# A nanobody against a putative gamma-glutamylcyclotransferase

The surface covered by this nanobody was a patch of helices, strand and loops on a putative gamma-glutamylcyclotransferase from Alteromonadaceae. It combined several tyrosines and a tryptophan with acidic side chains and arginine.

Target sequence: MRFTGKQPFFCYGTLLLARYQRLLFAQRLPVTPATLYGWRMRLGYDGYRYISPAPHHRVTGGVIWLTPQQQQAADRWEDVPYYRRESLRVKARSRILNVQAYTRRFAKGRSCPPQLYSTHSAGRLTLRPFR

Starting nanobody: QVQLVESGGGLVQAGGSLTLSCVASGRTEFIPIVGWFRQAPGKEREFVAAISLINDFTNYADSVKGRFTISRDDAKNTVYLQMNSLKPEETAVYYCAASDRKYRARDKDKYDYWGQGTQVTVSS

Backbone model:
Amino acid sequence: MRFTGKQPFFCYGTLLLARYQRLLFAQRLPVTPATLYGWRMRLGYDGYRYISPAPHHRVTGGVIWLTPQQQQAADRWEDVPYYRRESLRVKARSRILNVQAYTRRFAKGRSCPPQLYSTHSAGRLTLRPFR
Amino acid sequence: QVQLVESGGGLVQAGGSLTLSCVASGRTEFIPIVGWFRQAPGKEREFVAAISLINDFTNYADSVKGRFTISRDDAKNTVYLQMNSLKPEETAVYYCAASDRKYRARDKDKYDYWGQGTQVTVSS
Repeated sequence: MRFTGKQPFFCYGTLLLARYQRLLFAQRLPVTPATLYGWRMRLGYDGYRYISPAPHHRVTGGVIWLTPQQQQAADRWEDVPYYRRESLRVKARSRILNVQAYTRRFAKGRSCPPQLYSTHSAGRLTLRPFR
Repeated sequence: QVQLVESGGGLVQAGGSLTLSCVASGRTEFIPIVGWFRQAPGKEREFVAAISLINDFTNYADSVKGRFTISRDDAKNTVYLQMNSLKPEETAVYYCAASDRKYRARDKDKYDYWGQGTQVTVSS
């Protein structure tokens, strides 16, 4: 189903939103719901979500498939290496996928409200609150 | 291709107030961060304040916290810097800047677009 040259990215923030997908990738991308175990999402003091290792925690998000050009746009948007891109394993439905994800292992932050995004109309997400 | 035009600078007495405006034009959709910087004669350009247009999160230099307020009006493509209780050492050219990156609000090297600046002079 997926074509040559695309790589899966596990996302948990702005890259899941159609508005920013259109900005960065010139199109909406299908989002496959996925869970990352052993990691926790927090709210950085910069106002953005990040993930770092945390036993017994999980992060709910989605997987999108990016071409090399789209990967470059995502790296710029996340200001790599401010966010580090690294390989992780996520559960998507009944499968384990090897994915890329943007992380900040050593960032300081505070508790993040539960991420409330719904897949209204298949793959649309609403992130609340950022603040 | 974003253009930024500052206005609202001028001469003001110490303790006074000014509001600076930054009007954006061109390819302005989805600009994630707008910031204000200032440069006094003989000094490096320094961060003043920034606002995220994604989540309205604001950042202020310690020297201006509680006196300056950054805000936005999306309908006018305008970002404002309200400056209260101005001090003579805040005399500088104030620059509006915009970034196509959502992080590092304080780092001037991450801002891709700059206005020409507006002079603020605070007299004793």

All structures and changes in binding described here were computed, not measured. Each variant was made from the best design so far, called the template. Residues are numbered sequentially along each chain, not by an antibody scheme, and every replacement was in the binder.

## CDR3 beside target D79 and Y82

Y103I replaced a CDR3 tyrosine that lay against target Y48, E78, D79, Y82 and Y83 and hydrogen-bonded to E78. On this prediction, Y103I would make binding stronger, and the variant became the template. I103 touched target D79 and made a backbone hydrogen bond to Y48. Binder K102 gained a backbone bond to target W77, although CDR2 lost some contacts. Removing the ring may have let CDR3 settle better.

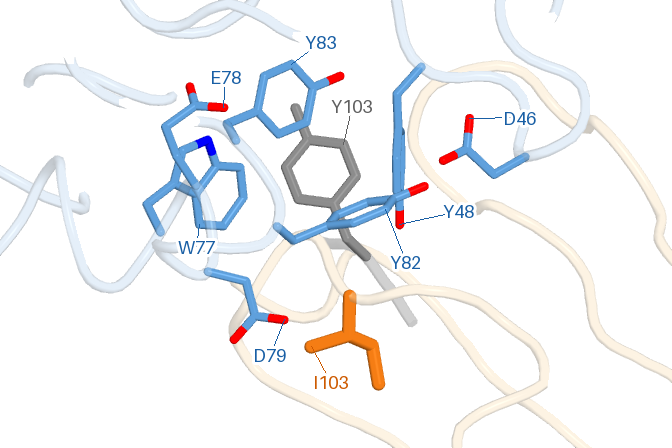
Y103I, with the old side chain gray, the new one orange, and target residues including Y48, E78 and D79 blue. These views use one predicted model apiece and draw its polar contacts as dashes; the text follows the consensus of the predictions, so the two can differ.

D56G changed a CDR2 residue with no lasting target contact, while R104V changed a CDR3 arginine resting on target Y82. With this pair, predicted binding went up, and both were carried forward. Neither new residue held a contact, but the binder shifted, moving its I54 off target T14 and against Y20, Y48 and W77. That seating may explain the gain, which could not be assigned to either replacement.

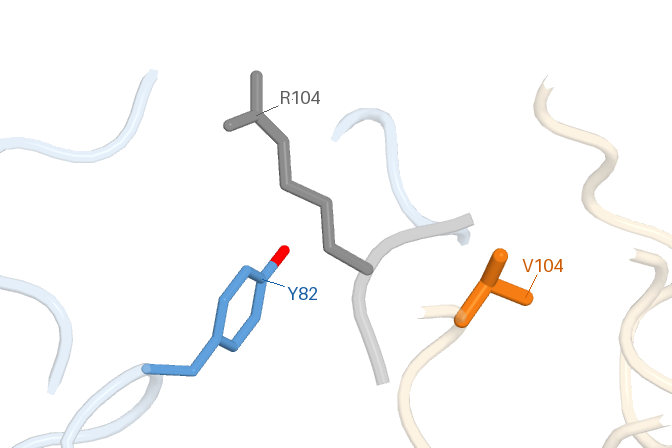
R104V beside target Y82.

I103L altered an isoleucine that now touched target Y48, D79 and Y82. When it was introduced, modelled binding was essentially unchanged, so the template stayed. Leucine kept all three partners, though binder R101 and K102 lost some contacts. The exact branching seemed to matter little.

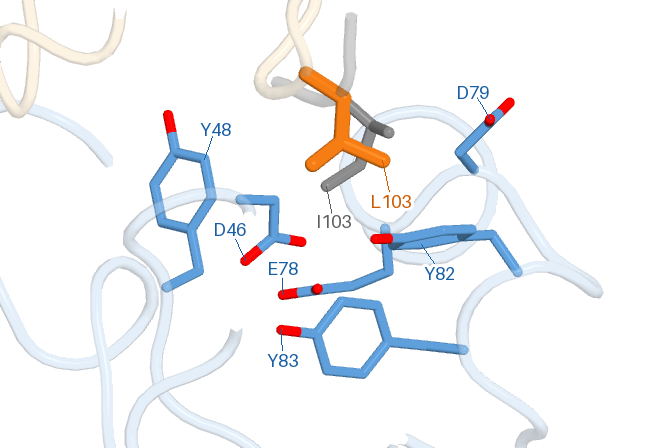
I103L near target Y48, D79 and Y82.

I103K put a charge in place of the same isoleucine. As far as predicted binding went, it was neutral and was not kept. Lysine left target Y48 and formed a salt bridge with D79, while binder R101 lost its own bridge to that aspartate. One ion pair may simply have displaced another.

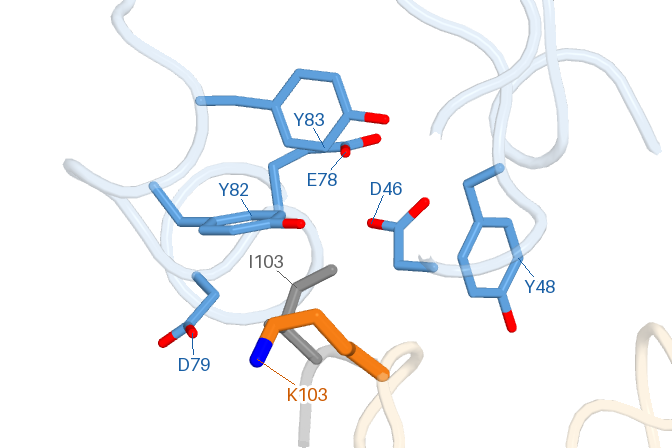
I103K near target Y48, D79 and Y82.

## Around target Y48 and R76 to E78

N55I was paired with K102S. In CDR2, N55 had hydrogen-bonded to the backbone of target D46 and G47. In CDR3, K102 had lain against target Y48, W77 and Y83, with backbone bonds to the first two and a salt bridge to E78. The pair was predicted to make binding far weaker and was dropped. No reliable pose emerged, so the loss of these polar interactions was only a plausible cause.

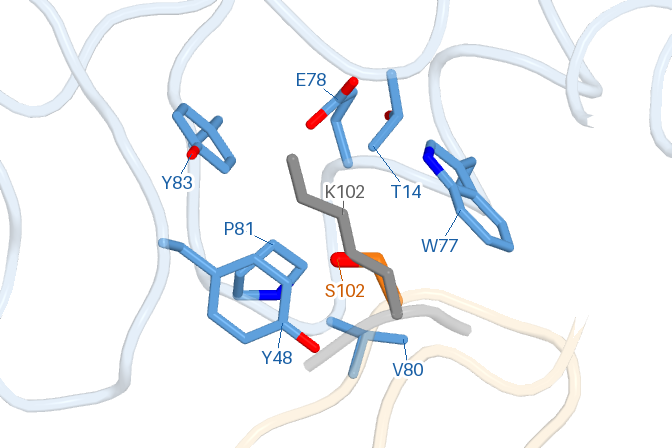
K102S among target Y48, W77, E78 and Y83.

D112F replaced a CDR3 aspartate that formed a salt bridge with target R76. Computed binding went down against the template, which was retained. Phenylalanine found no stable partner, and a hydrophobic ring probably suited this polar spot poorly.

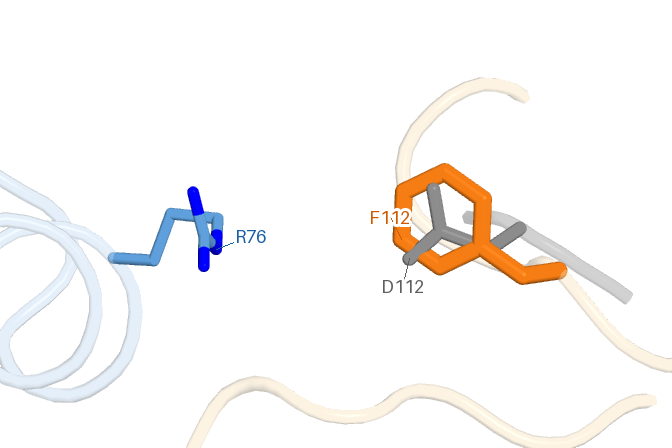
D112F beside target R76.

N55M and K110H changed the asparagine bonded to the target's backbone and a CDR3 lysine paired with target D79. When they were introduced, predicted binding was greatly weakened, and neither was kept. M55 touched only target Y48, H110 hardly reached D79, and binder I54 lost its contact with Y48. Methionine lacks asparagine's amide, and histidine is shorter than lysine and mostly uncharged, so either could have contributed.

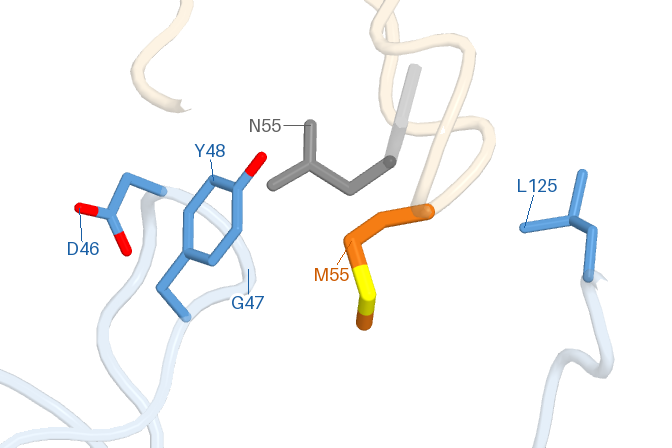
N55M near target D46, G47 and Y48.

I54Y replaced the CDR2 isoleucine nestled among target Y20, Y48 and W77. For modelled binding, it was strongly detrimental and was discarded. Tyrosine retained only Y20, and neighboring binder N55 lost its bond to target D46. The ring was probably too large for the space between the aromatics.

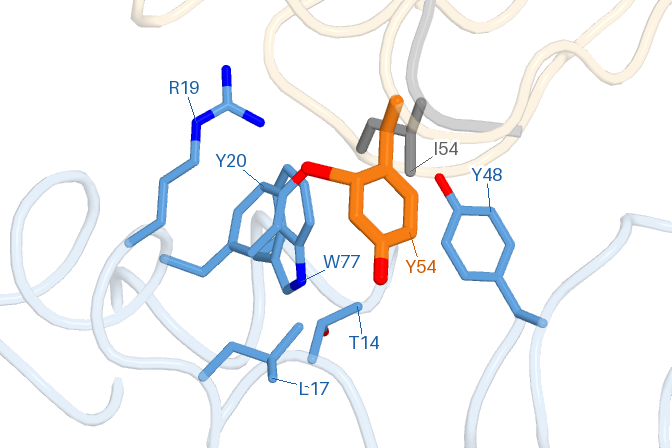
I54Y among target Y20, Y48 and W77.

K102G removed the side chain that ran past target Y48, W77 and Y83 to pair with E78. On this prediction, binding would be much weaker, so the lysine stayed. Glycine kept only the backbone bond to W77. Binder I54 and N55 also lost contacts, and new packing by F57 and I103 did not compensate. Lysine apparently supplied both a hydrocarbon stem for the rings and a charge for the acid.

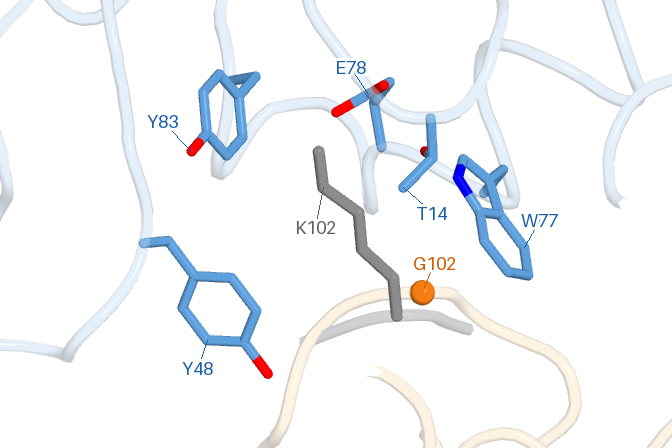
K102G among target Y48, W77, E78 and Y83.

## CDR3 at target D79 and CDR2 at Y48

R101K and I103V came together. Binder R101 had lain against target R76 and formed a salt bridge with D79, while I103 had touched target Y48, D79 and Y82. Predicted binding fell relative to the template, and the pair was set aside. Both shorter side chains lost D79 while keeping their other partners, suggesting that reach toward this aspartate mattered.

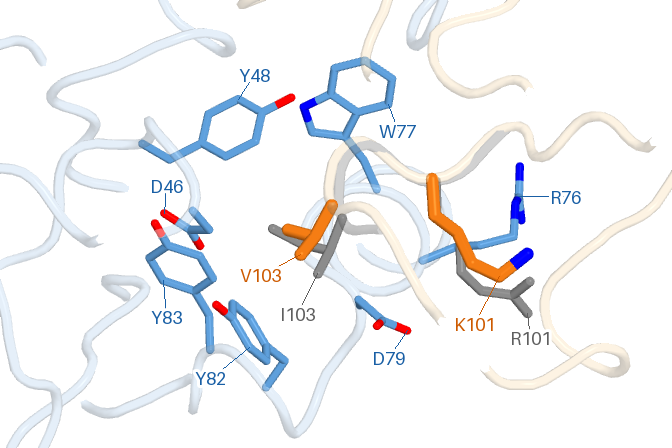
R101K and I103V with target Y48, R76, D79 and Y82.

I54L and N55E changed adjacent CDR2 residues, one packed among the target's aromatics and the other bonded to its D46 and G47 backbone. Introducing them sharply weakened computed binding, and the template stood. The binder could not be placed with confidence. Glutamate cannot donate hydrogen bonds as asparagine does and might be repelled by target D46, but leucine's share was unknown.

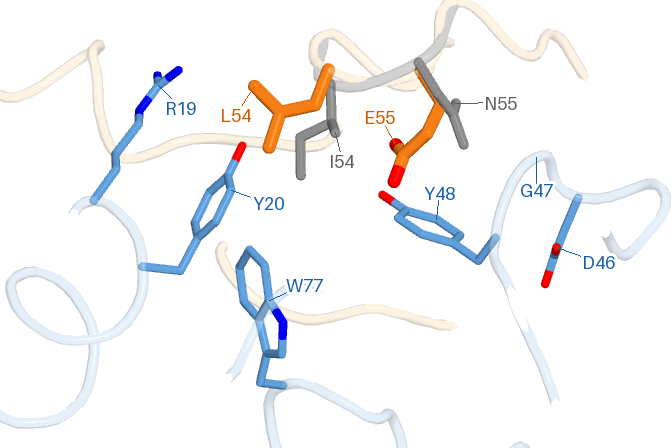
I54L and N55E laid onto the earlier design's pose, near target Y20, D46, G47 and Y48.

K102L exchanged the lysine between target Y48, W77, E78 and Y83 for a branched hydrocarbon. In terms of predicted binding, it was highly detrimental and was rejected. There was no dependable pose to inspect, but the result suggested that hydrophobic bulk could not stand in for lysine's reach and charge.

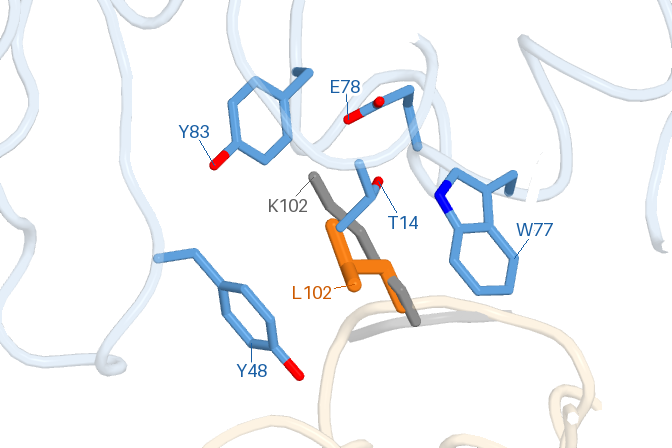
K102L among target Y48, W77, E78 and Y83.

I54S and R101P replaced the isoleucine against target Y20, Y48 and W77 and the arginine spanning target R76 and D79. Together they were predicted to make binding far weaker, and neither was adopted. The pose was again uncertain. Serine offers little hydrophobic surface, while proline removes a charge and constrains the loop, so both were possible causes.

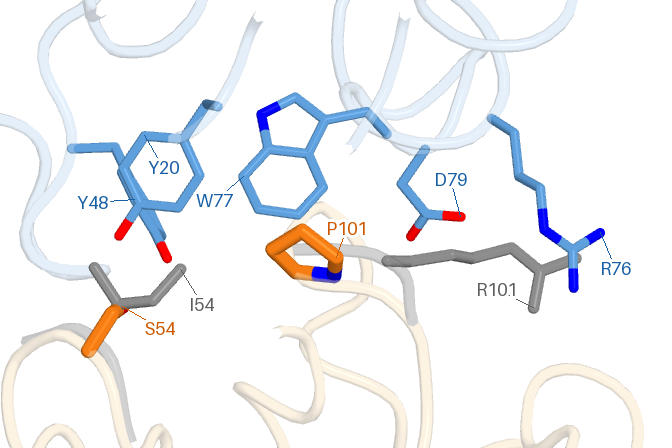
I54S and R101P laid onto the earlier design's pose, with target Y20, Y48, R76, W77 and D79.

I33V shortened a CDR1 residue with no persistent target contact, and I54V shortened the one among target Y20, Y48 and W77. Modelled binding rose greatly, making this variant the template. V54 kept all three aromatic partners, V33 still had no contact, and binder D100 gained packing against target R76. These small differences did not explain so large a gain. Either valine may have eased the fit of the loops.

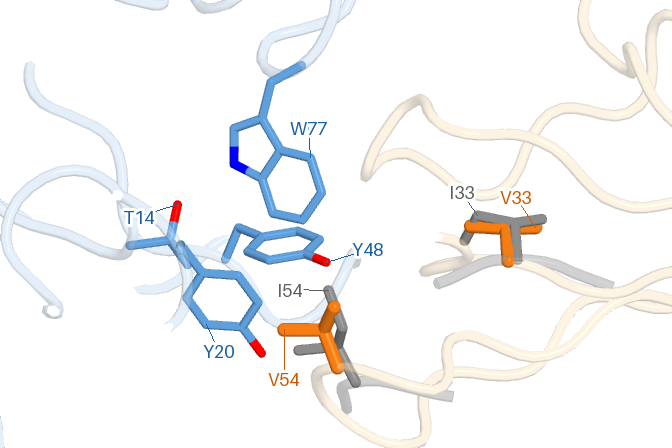
I33V and I54V with target T14, Y20, Y48 and W77.

## Charged and aromatic contacts of CDR2 and CDR3

D112R reversed the charge of the aspartate paired with target R76. Once it was introduced, predicted binding was left about the same, and the template kept D112. The salt bridge gave way to two nearby positive charges. Taken with D112F, this suggested that polarity mattered more here than the bridge, although the templates differed.

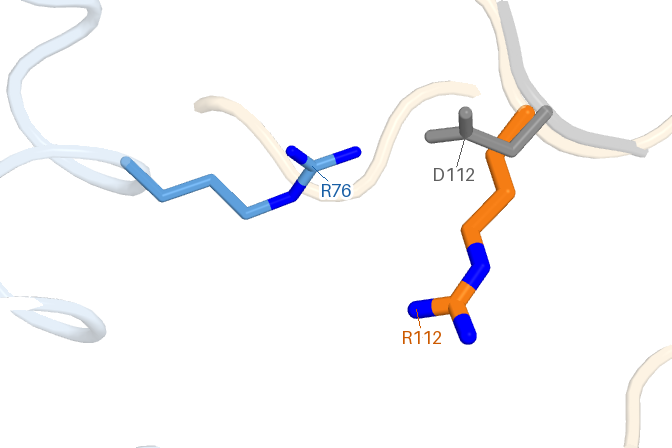
D112R beside target R76.

F57Y altered a CDR2 ring lying on target Y45 and D46, and I103R altered the residue touching target Y48, D79 and Y82. As far as computed binding went, the pair was neutral and was not carried forward. Y57 kept only D46, while R103 left Y48 and formed a salt bridge with D79. Binder V54 and N55 also lost contacts, which the new bridge may have offset.

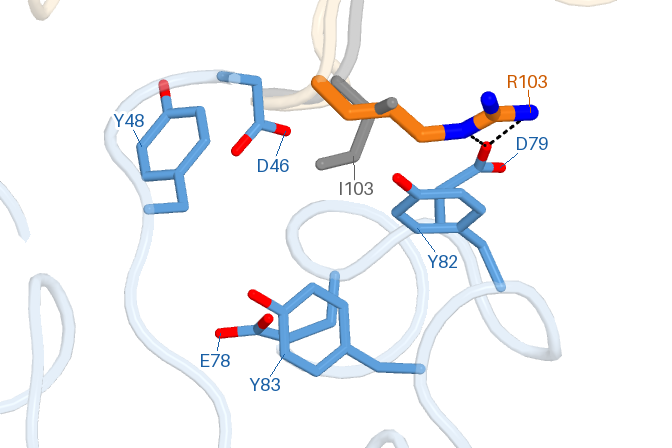
I103R near target Y48, D79 and Y82.

V54I enlarged the valine among target Y20, Y48 and W77, while R101P replaced the arginine bridged to target D79. On this prediction, the pair would make binding much weaker, so the template was unchanged. I54 touched the same three rings. P101 stayed against target R76 and D79 without the salt bridge, and binder K102 lost packing against target E78 and Y83. Proline may have distorted CDR3, but its effect was not separated from that of V54I.

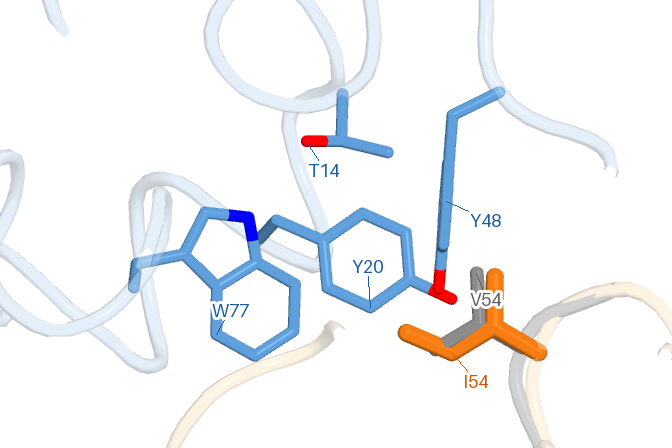
V54I among target T14, Y20, Y48 and W77.

## The interface as a whole

The best design carried I33V, I54V, D56G, Y103I and R104V. It was predicted to bind far better than the starting nanobody, with a confidently modelled interface.

Final sequence: QVQLVESGGGLVQAGGSLTLSCVASGRTEFIPVVGWFRQAPGKEREFVAAISLVNGFTNYADSVKGRFTISRDDAKNTVYLQMNSLKPEETAVYYCAASDRKIVARDKDKYDYWGQGTQVTVSS

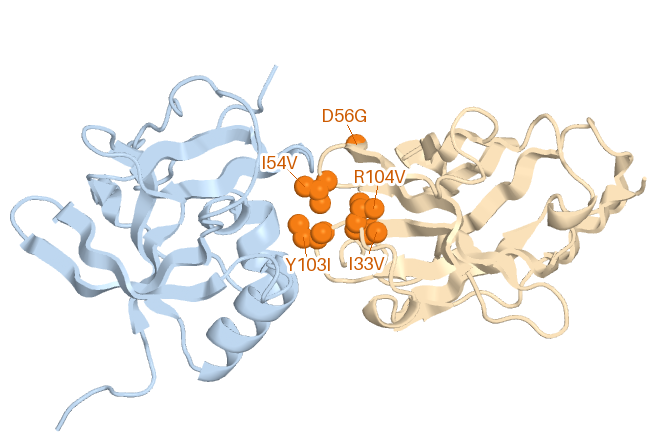
The final complex, with the target pale blue, the binder pale orange, and side chains that differ from the start as orange spheres.

The predictions favored a binder that held target Y48 and W77 with both CDR2 and CDR3. The clearest preference was for lysine at binder position 102, lying along the aromatics and pairing with target E78. Position 54 suited a compact branched hydrophobe, with valine in the best design. Asparagine at 55 bonded to the target's backbone, and binder R101 and K110 supplied positive charge to target D79, though these three were changed only alongside other residues. Binder E29, F30, P32 and F57 added surrounding packing, and D100 paired with target R76.

Binder position 103 accepted isoleucine, leucine or lysine about equally, and 112 accepted either charge. The predictions argued against tyrosine at 54 or 103, phenylalanine at 112, and glycine or leucine at 102, as well as every tested combination that gave up N55 or R101.